# A nanobody against a PhnB-like protein

The target is a PhnB-like domain-containing protein from Mucilaginibacter.

Target sequence: MKVIPYLNFPGNTEEVLNHYQKVFNGTISDLNRFGESLPAEANYSDKIMHARLSFDDNMLMFSDGMPGQPVDHGNGIYLSIGLTDEVQARSVFDQLAEGGNVTMPMEKQFWGASFGQVTDRYGVSWMINCEL

Starting nanobody, numbered sequentially along the chain: DVQLVESGGGLVQAGGSLGLSCAASGTISNMFIMGWYRQAPGKQREMVATSWSNGYTSYADSAKGRFTISRDNAKNTVYLQMNSLKPEDTAVYYCNYVSFDYFGPAENYWGQGTQVTVSS

Computed backbone of the complex, before any changes:
Amino acid sequence: MKVIPYLNFPGNTEEVLNHYQKVFNGTISDLNRFGESLPAEANYSDKIMHARLSFDDNMLMFSDGMPGQPVDHGNGIYLSIGLTDEVQARSVFDQLAEGGNVTMPMEKQFWGASFGQVTDRYGVSWMINCEL
Amino acid sequence: DVQLVESGGGLVQAGGSLGLSCAASGTISNMFIMGWYRQAPGKQREMVATSWSNGYTSYADSAKGRFTISRDNAKNTVYLQMNSLKPEDTAVYYCNYVSFDYFGPAENYWGQGTQVTVSS
């Protein structure tokens, strides 16, 4: 049994995919757009119906939702990243923080790790925990 | 599979009104789009109106203010109410059903079409 985060966005999933691919040095796969099944004149043809991003042993899944309502990712779920390379941890944190809201600056904590929290510009909340 | 049965086409005078319906049967997805498209002689097929399963609707500029798409979920039926009809609205009108799934390929179905003719 596996748990895979499935992230929805309000029509900008391709931008999100490209950003996370760069941040995590990941691979986009199974990319399927609504236009592969919508009539050619439809307004939603470029939107992502389904895609995957893989990096290391992780997988994230992505979709643009139906048009109309804004997407609210809330404030009760975090994607937590654990790593040991301080340079990489700072780079990942800073890239996720660009245009976002840092809720806890990345600093050394009493448990010996460098830790930070950020809600990125797409509304996704992350924790970065770098063991020192 | 999904089958689509269109009805309601016909001949109407300019300024008049006409209602189209399209009943879908078979395996109906939770996530789908039903819509009306039209094709006039010598022209490409164009979108008229769409109704997404979440209630979102969209209209072509030529239809806004005159046409209304609606859906009866109990009957799996989509309607197009066409008011203030113009000779330019003369076309074959096609019902379209698209189902999609986050984990599988989308499926696309078309009706046979129904003729709408608007006389001056």
């Amino acid at each position: 049994m596996k748990v895979i985060p499935y992230l929805n966005f309000p029509g900008n999933t391709e931008e999100v995919l490209n950003h996370y691919q760069k941040v995590f040095n990941g691979t986009i796969s199974d990319l399927n757009r609504f236009g592969e099944s919508l009539p050619a004149e439809a307004n939603y043809s470029d939107k992502i119906m389904h895609a995957r991003l893989s990096f290391d042993d992780n997988m994230l899944m992505f979709s643009d939702g139906m048009p109309g309502q804004p997407v609210d990712h809330g404030n009760g779920i975090y994607l937590s990243i654990g790593l040991t390379d301080e340079v990489q941890a700072r780079s990942v944190f800073d890239q996720l923080a660009e245009g976002g809201n840092v809720t806890m600056p990345m600093e050394k904590q009493f448990w010996g790790a460098s830790f930070g929290q950020v809600t990125d510009r797409y509304g996704v909340s992350w924790m970065i925990n770098c063991e020192l | 599979d999904v089958q689509l049965v269109e009805s309601g086409g016909g001949l109407v005078q300019a300024g008049g009104s006409l209602g189209l319906s399209c009943a879908a049967s078979g395996t109906i997805s939770n996530m789908f789009i039903m819509g009306w498209y039209r094709q006039a002689p010598g022209k490409q097929r164009e979108m008229v109106a769409t109704s997404w399963s979440n209630g979102y609707t969209s209209y072509a500029d030529s239809a806004k203010g005159r046409f209304t798409i609606s859906r009866d979920n109990a009957k799996n039926t989509v309607y197009l109410q066409m008011n203030s009809l113009k000779p330019e609205d003369t076309a074959v009108y096609y019902c379209n059903y698209v189902s999609f799934d986050y984990f599988g390929p989308a499926e696309n179905y078309w009706g046979q079409g129904t003729q709408v003719t608007v006389s001056s």

All structures and effects on binding described here were computed from predicted complexes, and none was measured.

## Across the three CDRs

The first variant was Met31Arg + Tyr56Phe. Binder Met31, in CDR1, had rested against target Met66, and Tyr56, in CDR2, against target Pro67 and Gly68. The pair was predicted to stabilize the complex and became the baseline. Arg31 still met Met66, as its long aliphatic stem allows, while Phe56 retained only Pro67. The contacts offered no clear explanation for the gain.

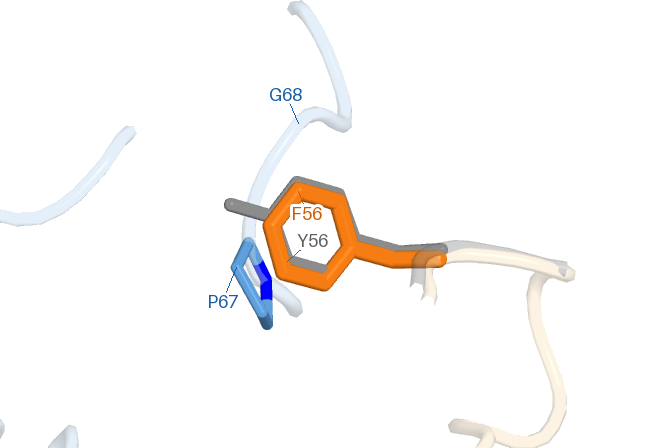
Tyr56Phe beside target Pro67 and Gly68, with the old side chain gray, the new one orange and target residues blue. Here and below, any dashes link polar atoms that lie close in one sampled model; only those that persist from model to model count as bonds in the text.

Arg31Lys + Phe103Glu + Ala106Arg + Asn108Asp reached into CDR3. Arg31 had touched target Met66, Phe103 the target's strand residues Tyr6 and Met61, and Ala106 target Met49, while Asn108 hydrogen-bonded to the backbone of target Ser37. The combination was predicted to impair binding and was dropped. Lys31 kept Met66, and Arg106 reached Leu38 and bonded to the Ser37 backbone, but Glu103 only grazed Met61 and Asp108 had no lasting partner. The nanobody also shifted, losing its framework contacts with target Glu41, including a salt bridge from Arg45. Putting a charge against a largely nonpolar patch at 103 was one plausible cost.

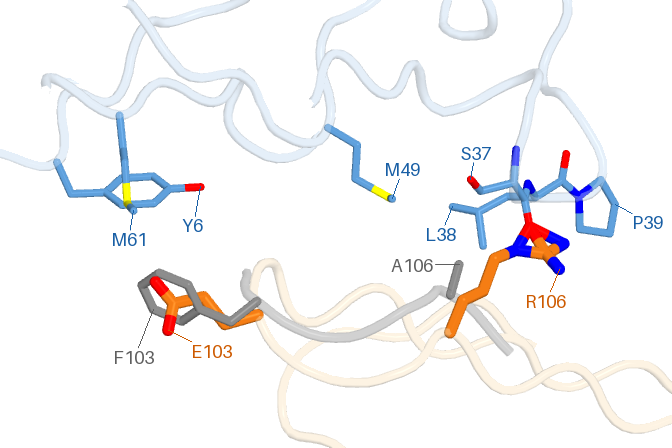
Ala106Arg and Phe103Glu with target Tyr6, Ser37, Leu38, Pro39, Met49 and Met61.

Next came Asn54Tyr + Phe56Tyr + Tyr102His + Pro105Ser. Asn54 had touched target Met66 and bonded to the Pro67 backbone, and Phe56 lay against Pro67. Tyr102 contacted target Tyr6 and Ser63 and made a backbone hydrogen bond with His50, while Pro105 had no steady partner. Predicted to improve binding, this variant became the baseline.

Tyr54 now spread over the target loop at Met66, Gly68, Gln69 and Pro70, and the restored Tyr56 hydrogen-bonded to target Asn43. His102 stayed against Tyr6, with backbone hydrogen bonds to both Tyr6 and His50, and Ser105 brushed Met49. Arg31 gained a bond to the Met49 backbone, although the Glu41 contacts disappeared here too. The added hydrogen bonds may have helped, but no one mutation could be credited.

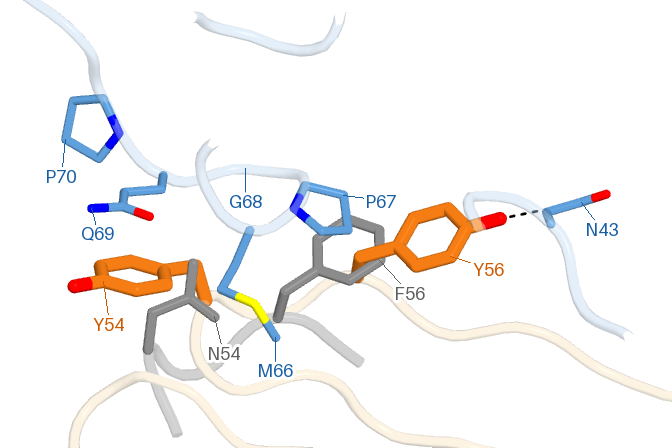
Asn54Tyr and Phe56Tyr with target Asn43 and the loop from Met66 to Pro70.

Tyr54Asn took away the ring that covered target Met66 and Gly68 through Pro70. Predicted binding was essentially unchanged, so the baseline kept Tyr54. Asn54 touched Met66 and recovered its bond to the Pro67 backbone. Elsewhere, binder Trp52, Ser58 and Asn96 gained contacts, while Arg31 and Tyr56 lost their hydrogen bonds. This loop apparently accepted either broad packing or a polar contact, and Tyr54 was probably not the main source of the previous gain.

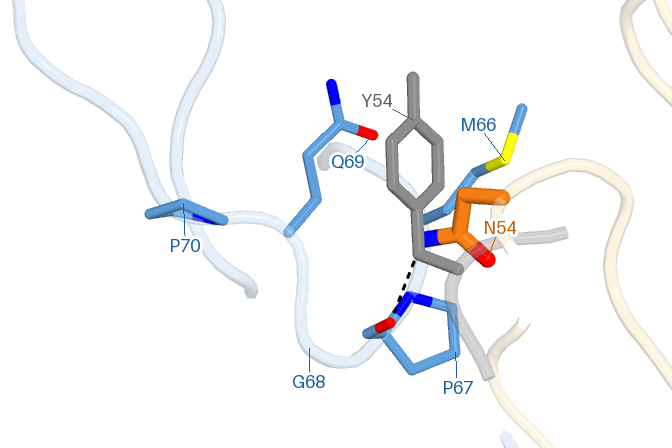
Tyr54Asn against target Met66, Pro67, Gly68, Gln69 and Pro70.

Arg31Asn + Ile33Ala + Tyr54Arg + Phe100Ile altered all three CDRs. Arg31 had contacted target Phe34, Met66 and the Met49 backbone, and Ile33 had met target Leu38. Tyr54 covered the Met66 loop, and Phe100 lay against Phe34 and Met49. A large destabilization was predicted, and the baseline stood. The nanobody could not be placed reliably, so no new contacts could be read. Shrinking several side chains around the same hydrophobic surface may have removed too much packing.

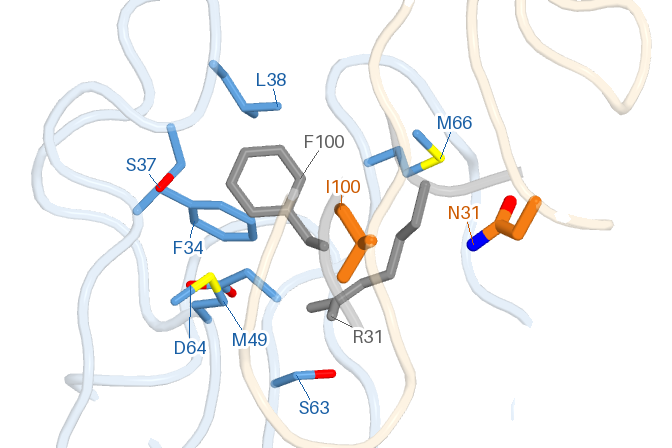
Phe100Ile and Arg31Asn with target Phe34, Ser37, Leu38, Met49, Ser63, Asp64 and Met66.

## CDR3 and the surface around target Met49

In Ser99Ala + Gly104Ser, the original Ser99 had no steady target contact, and Gly104 lightly touched target Asn32, Met49 and His50. The pair was predicted to destabilize the complex and was set aside. Ala99 remained out of contact, while Ser104 gained a backbone hydrogen bond with Asn32. Any benefit from that bond was perhaps outweighed by a change in loop shape, since glycine adopts backbone angles that other residues find costly.

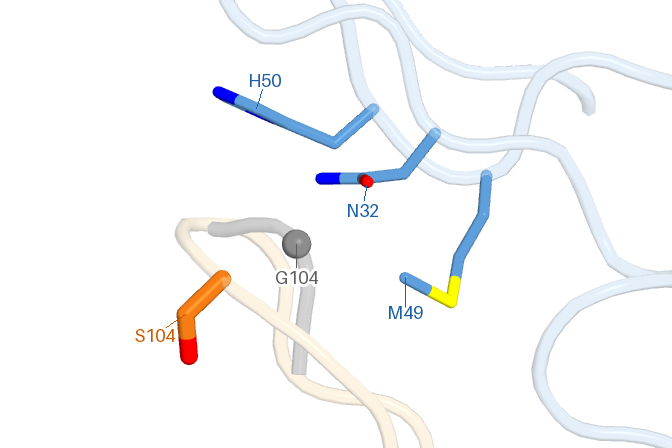
Gly104Ser near target Asn32, Met49 and His50.

Ala106Leu enlarged a side chain that had just grazed target Ser37 and Met49. It was predicted to impair binding severely and was not kept. No dependable pose emerged. A light contact need not mean spare room, and leucine may have crowded the target or its own loop.

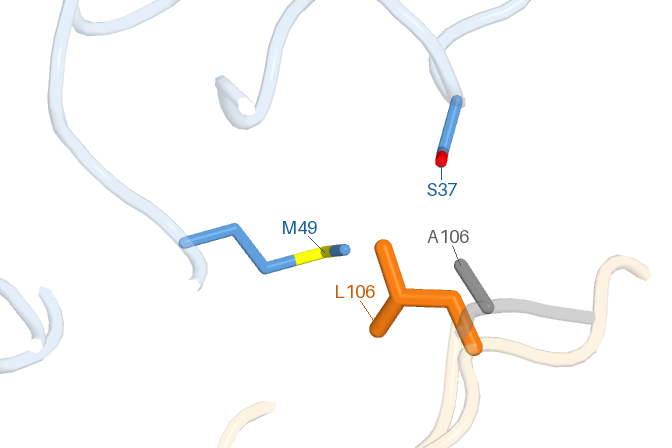
Ala106Leu, laid onto the baseline pose, beside target Ser37 and Met49.

Phe100Trp + Phe103Ser changed the ring against target Phe34 and Met49 and the ring against target Tyr6 and Met61. This variant was rejected, as it was predicted to destabilize the complex greatly. Its placement was uncertain. Tryptophan may have been too bulky at one site, or serine too small and polar at the other.

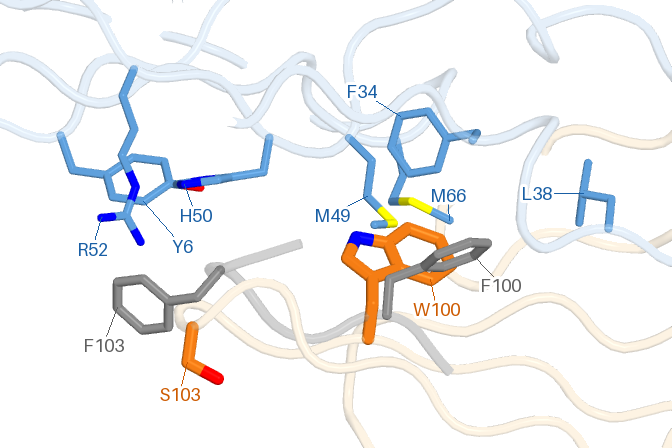
Phe100Trp and Phe103Ser, laid onto the baseline pose, with target Tyr6, Phe34, Leu38, Met49, His50, Arg52 and Met66.

Ser58Thr + Phe100Ile paired a position lacking steady target contact with the ring on target Phe34 and Met49. Binding was predicted to be much impaired, leaving the baseline in place. Thr58 skimmed target Glu41, and Ile100 reached Phe34, Met49 and Met66, but Arg31 lost its bond to Met49 and Tyr56 its bond to Asn43. Those bonds had also vanished with Tyr54Asn at no evident cost, so the likelier problem was a branched side chain fitting less well than a flat ring. A contribution from Thr58 could not be excluded.

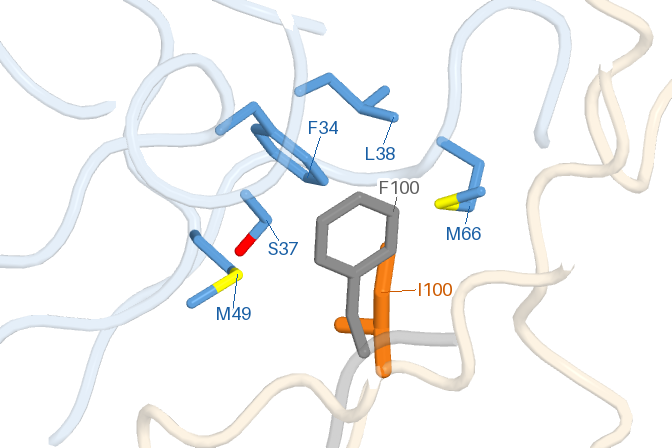
Phe100Ile among target Phe34, Ser37, Leu38, Met49 and Met66.

## The target's Met66 region and strand surface

Arg31Gln replaced the side chain that lay along target Phe34 and Met66 and bonded to the Met49 backbone. This mutation alone was predicted to destabilize the complex sharply, and Arg31 stayed. The model gave no trustworthy pose. Glutamine can donate hydrogen bonds, but it is shorter and uncharged, and probably could not combine packing with reach as arginine did.

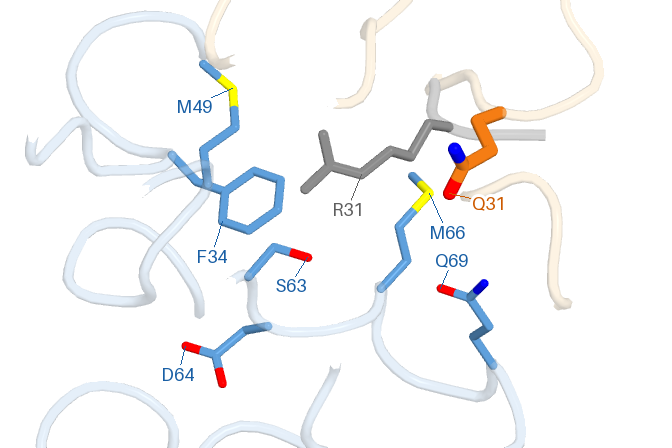
Arg31Gln with target Phe34, Met49, Ser63, Asp64, Met66 and Gln69.

Phe103Leu substituted an aliphatic side chain for the ring touching target Tyr6 and Met61. The prediction was for greatly impaired binding, so Phe103 was retained. Leu103 held on to Met61 but lost Tyr6, the nanobody moved, and framework Trp110 came away from target Pro39. Hydrophobicity alone seemed insufficient here. The ring probably spanned both strand residues and helped set the orientation of the whole binder.

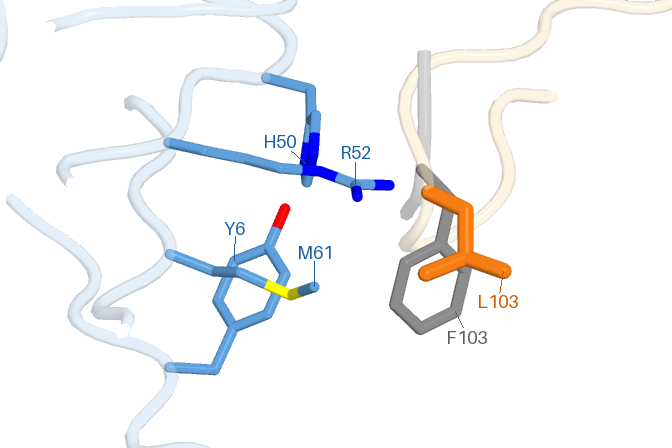
Phe103Leu with target Tyr6, His50, Arg52 and Met61.

Gly104Phe placed a ring where the binder had only brushed target Asn32, Met49 and His50. It was predicted to destabilize the complex strongly and was discarded. With no reliable pose the cause remained uncertain, but both this result and the serine variant suggested a tight turn with little tolerance for a side chain.

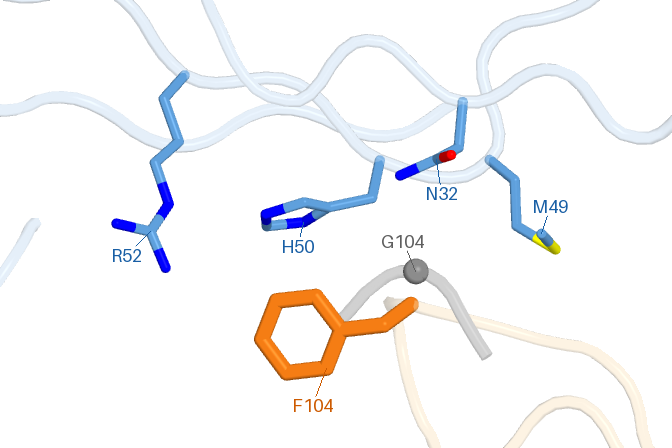
Gly104Phe near target Asn32, Met49, His50 and Arg52.

Ser53Glu + Tyr54Phe + Phe103Leu + Gly104Glu followed. Ser53 had grazed target Met66, and Tyr54 covered the loop there. Phe103 sat on target Tyr6 and Met61, with Gly104 close to Asn32, Met49 and His50. Predicted to impair binding heavily, the set was not adopted. It yielded no credible pose. Phe103Leu had been costly by itself, so little could be learned about the other mutations.

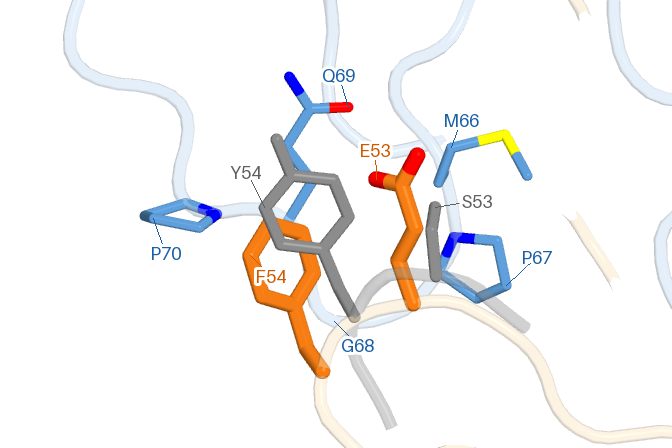
Tyr54Phe and Ser53Glu, laid onto the baseline pose, beside the target loop from Met66 to Pro70.

Arg31His + Phe103Ile changed the arginine that met target Phe34, Met49 and Met66, along with the ring on target Tyr6 and Met61. The complex was predicted to be far less stable, and the baseline held. Again the nanobody had no well-defined position. Histidine lacks arginine's reach and isoleucine lacks an aromatic face, so either could have been responsible.

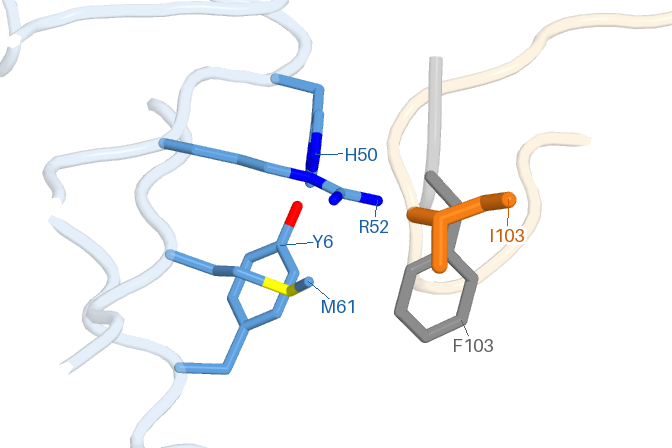
Phe103Ile with target Tyr6, His50, Arg52 and Met61.

## Around target Ser37 and Leu38

Asn108Gly removed the CDR3 side chain that hydrogen-bonded to the backbone of target Ser37. It was predicted to impair binding drastically and was dropped. No pose could be trusted. Besides giving up the bond, glycine may have loosened the base of the loop that presented Phe100 and Phe103.

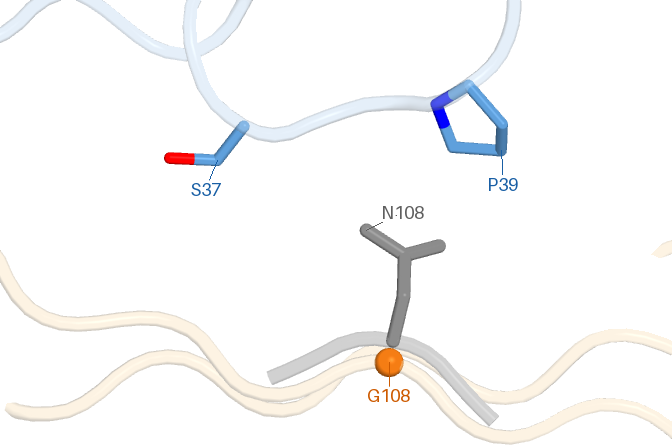
Asn108Gly near target Ser37 and Pro39.

Ile33Val trimmed one carbon from the CDR1 side chain resting on target Leu38. This mutation was predicted to stabilize the complex and entered the baseline. Val33 touched Leu38 only lightly, Tyr56 gained packing against target Asn43, and Asn108 lost its bond to Ser37. The smaller residue may have let its neighbors settle closer, since Phe100 now also reached target Ser37, Leu38 and Met66. The Asn108 bond appeared dispensable, which made loop flexibility the likelier explanation for Asn108Gly.

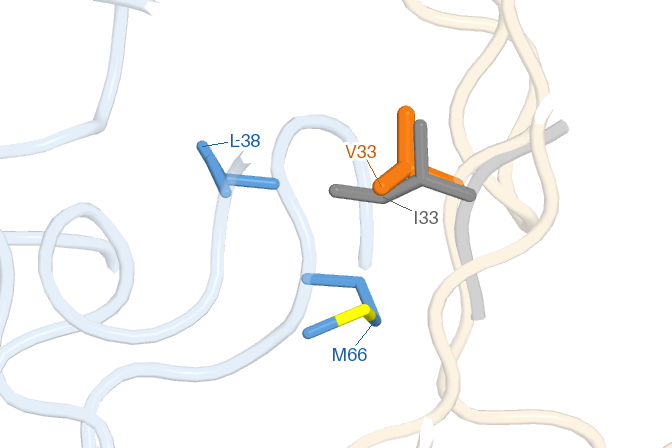
Ile33Val with target Leu38 and Met66.

Arg31Ser + Phe100Tyr was built on this baseline. Arg31 had contacted target Met66 and bonded to the backbones of Met49 and Asp64, while Phe100 nestled among target Phe34, Ser37, Leu38, Met49 and Met66. A major destabilization was predicted, and neither mutation was kept. The binding mode was unresolved. Serine was probably too short for those backbone bonds, and tyrosine may have pushed a hydroxyl into a mostly nonpolar pocket.

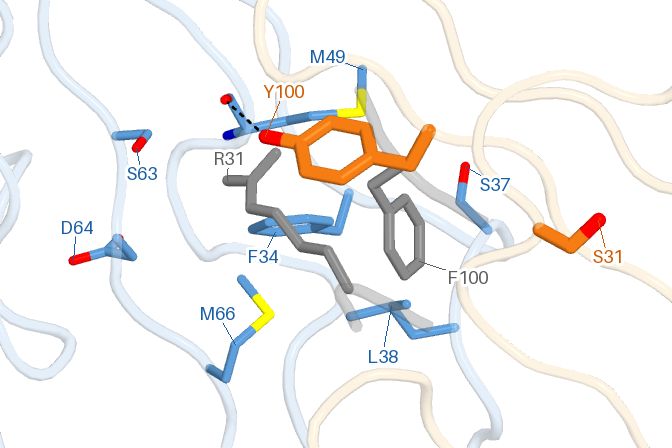
Phe100Tyr and Arg31Ser with target Phe34, Ser37, Leu38, Met49, Ser63, Asp64 and Met66.

Tyr54Ala + Gly104His + Ser105Ile + Ala106His removed the ring from the target's Met66 loop and enlarged three CDR3 residues. All three had skimmed target Met49, with Gly104 also near Asn32 and His50, and Ala106 near Ser37. The variant was predicted to impair binding profoundly, and the baseline was unchanged. No convincing pose was found. Crowding in CDR3 would fit the earlier results at 104 and 106, although alanine at 54 may also have contributed.

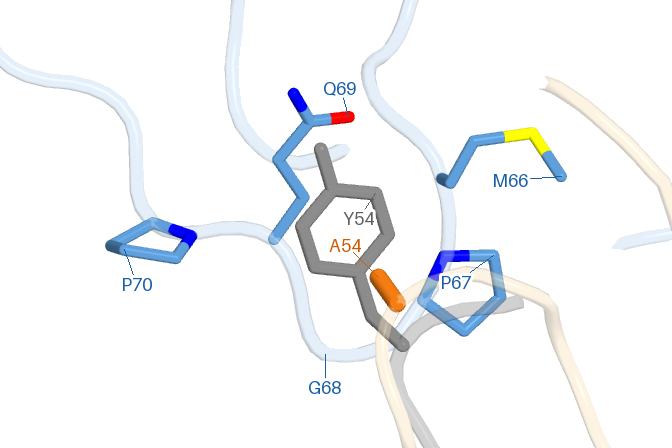
Tyr54Ala beside target Met66, Pro67, Gly68, Gln69 and Pro70.

## The whole interface

The best design carried Met31Arg + Ile33Val + Asn54Tyr + Tyr102His + Pro105Ser relative to the start. It was predicted to bind far better than the starting nanobody, with a confidently modelled interface.

Final sequence: DVQLVESGGGLVQAGGSLGLSCAASGTISNRFVMGWYRQAPGKQREMVATSWSYGYTSYADSAKGRFTISRDNAKNTVYLQMNSLKPEDTAVYYCNYVSFDHFGSAENYWGQGTQVTVSS

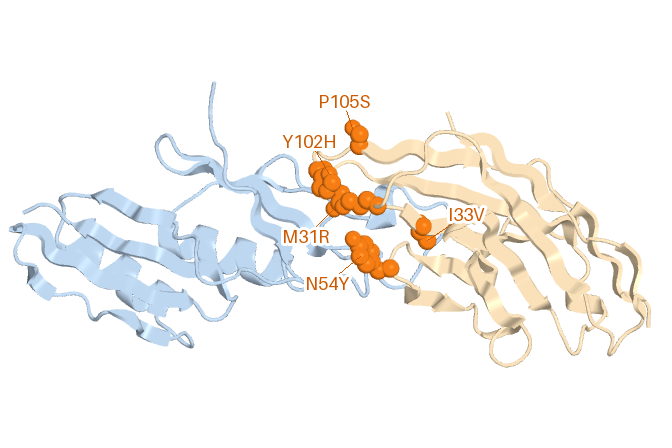
The final complex, with the target pale blue, the binder pale orange and side chains that differ from the start shown as orange spheres.

The predictions favor a binder with phenylalanine at 103, spanning target Tyr6 and Met61, and at 100, among target Phe34, Leu38, Met49 and Met66. The case for 100 is less direct, because it was never mutated alone. They favor arginine at 31, long enough to lie along target Met66 and donate hydrogen bonds to the Met49 and Asp64 backbones, and valine over isoleucine at 33.

Around this core, the favored design has His102 making backbone bonds with target Tyr6 and His50, Trp52 and Tyr56 against target Pro67, and Tyr56 and Ser58 bonding to target Asn43. Binder Val98 meets target Leu38, while Tyr37, Asn96 and Trp110 surround target Pro39. Position 54 accepts tyrosine or asparagine.

The predictions argue against shortening Arg31, replacing either phenylalanine, adding bulk at Gly104 or Ala106, and putting glycine at 108.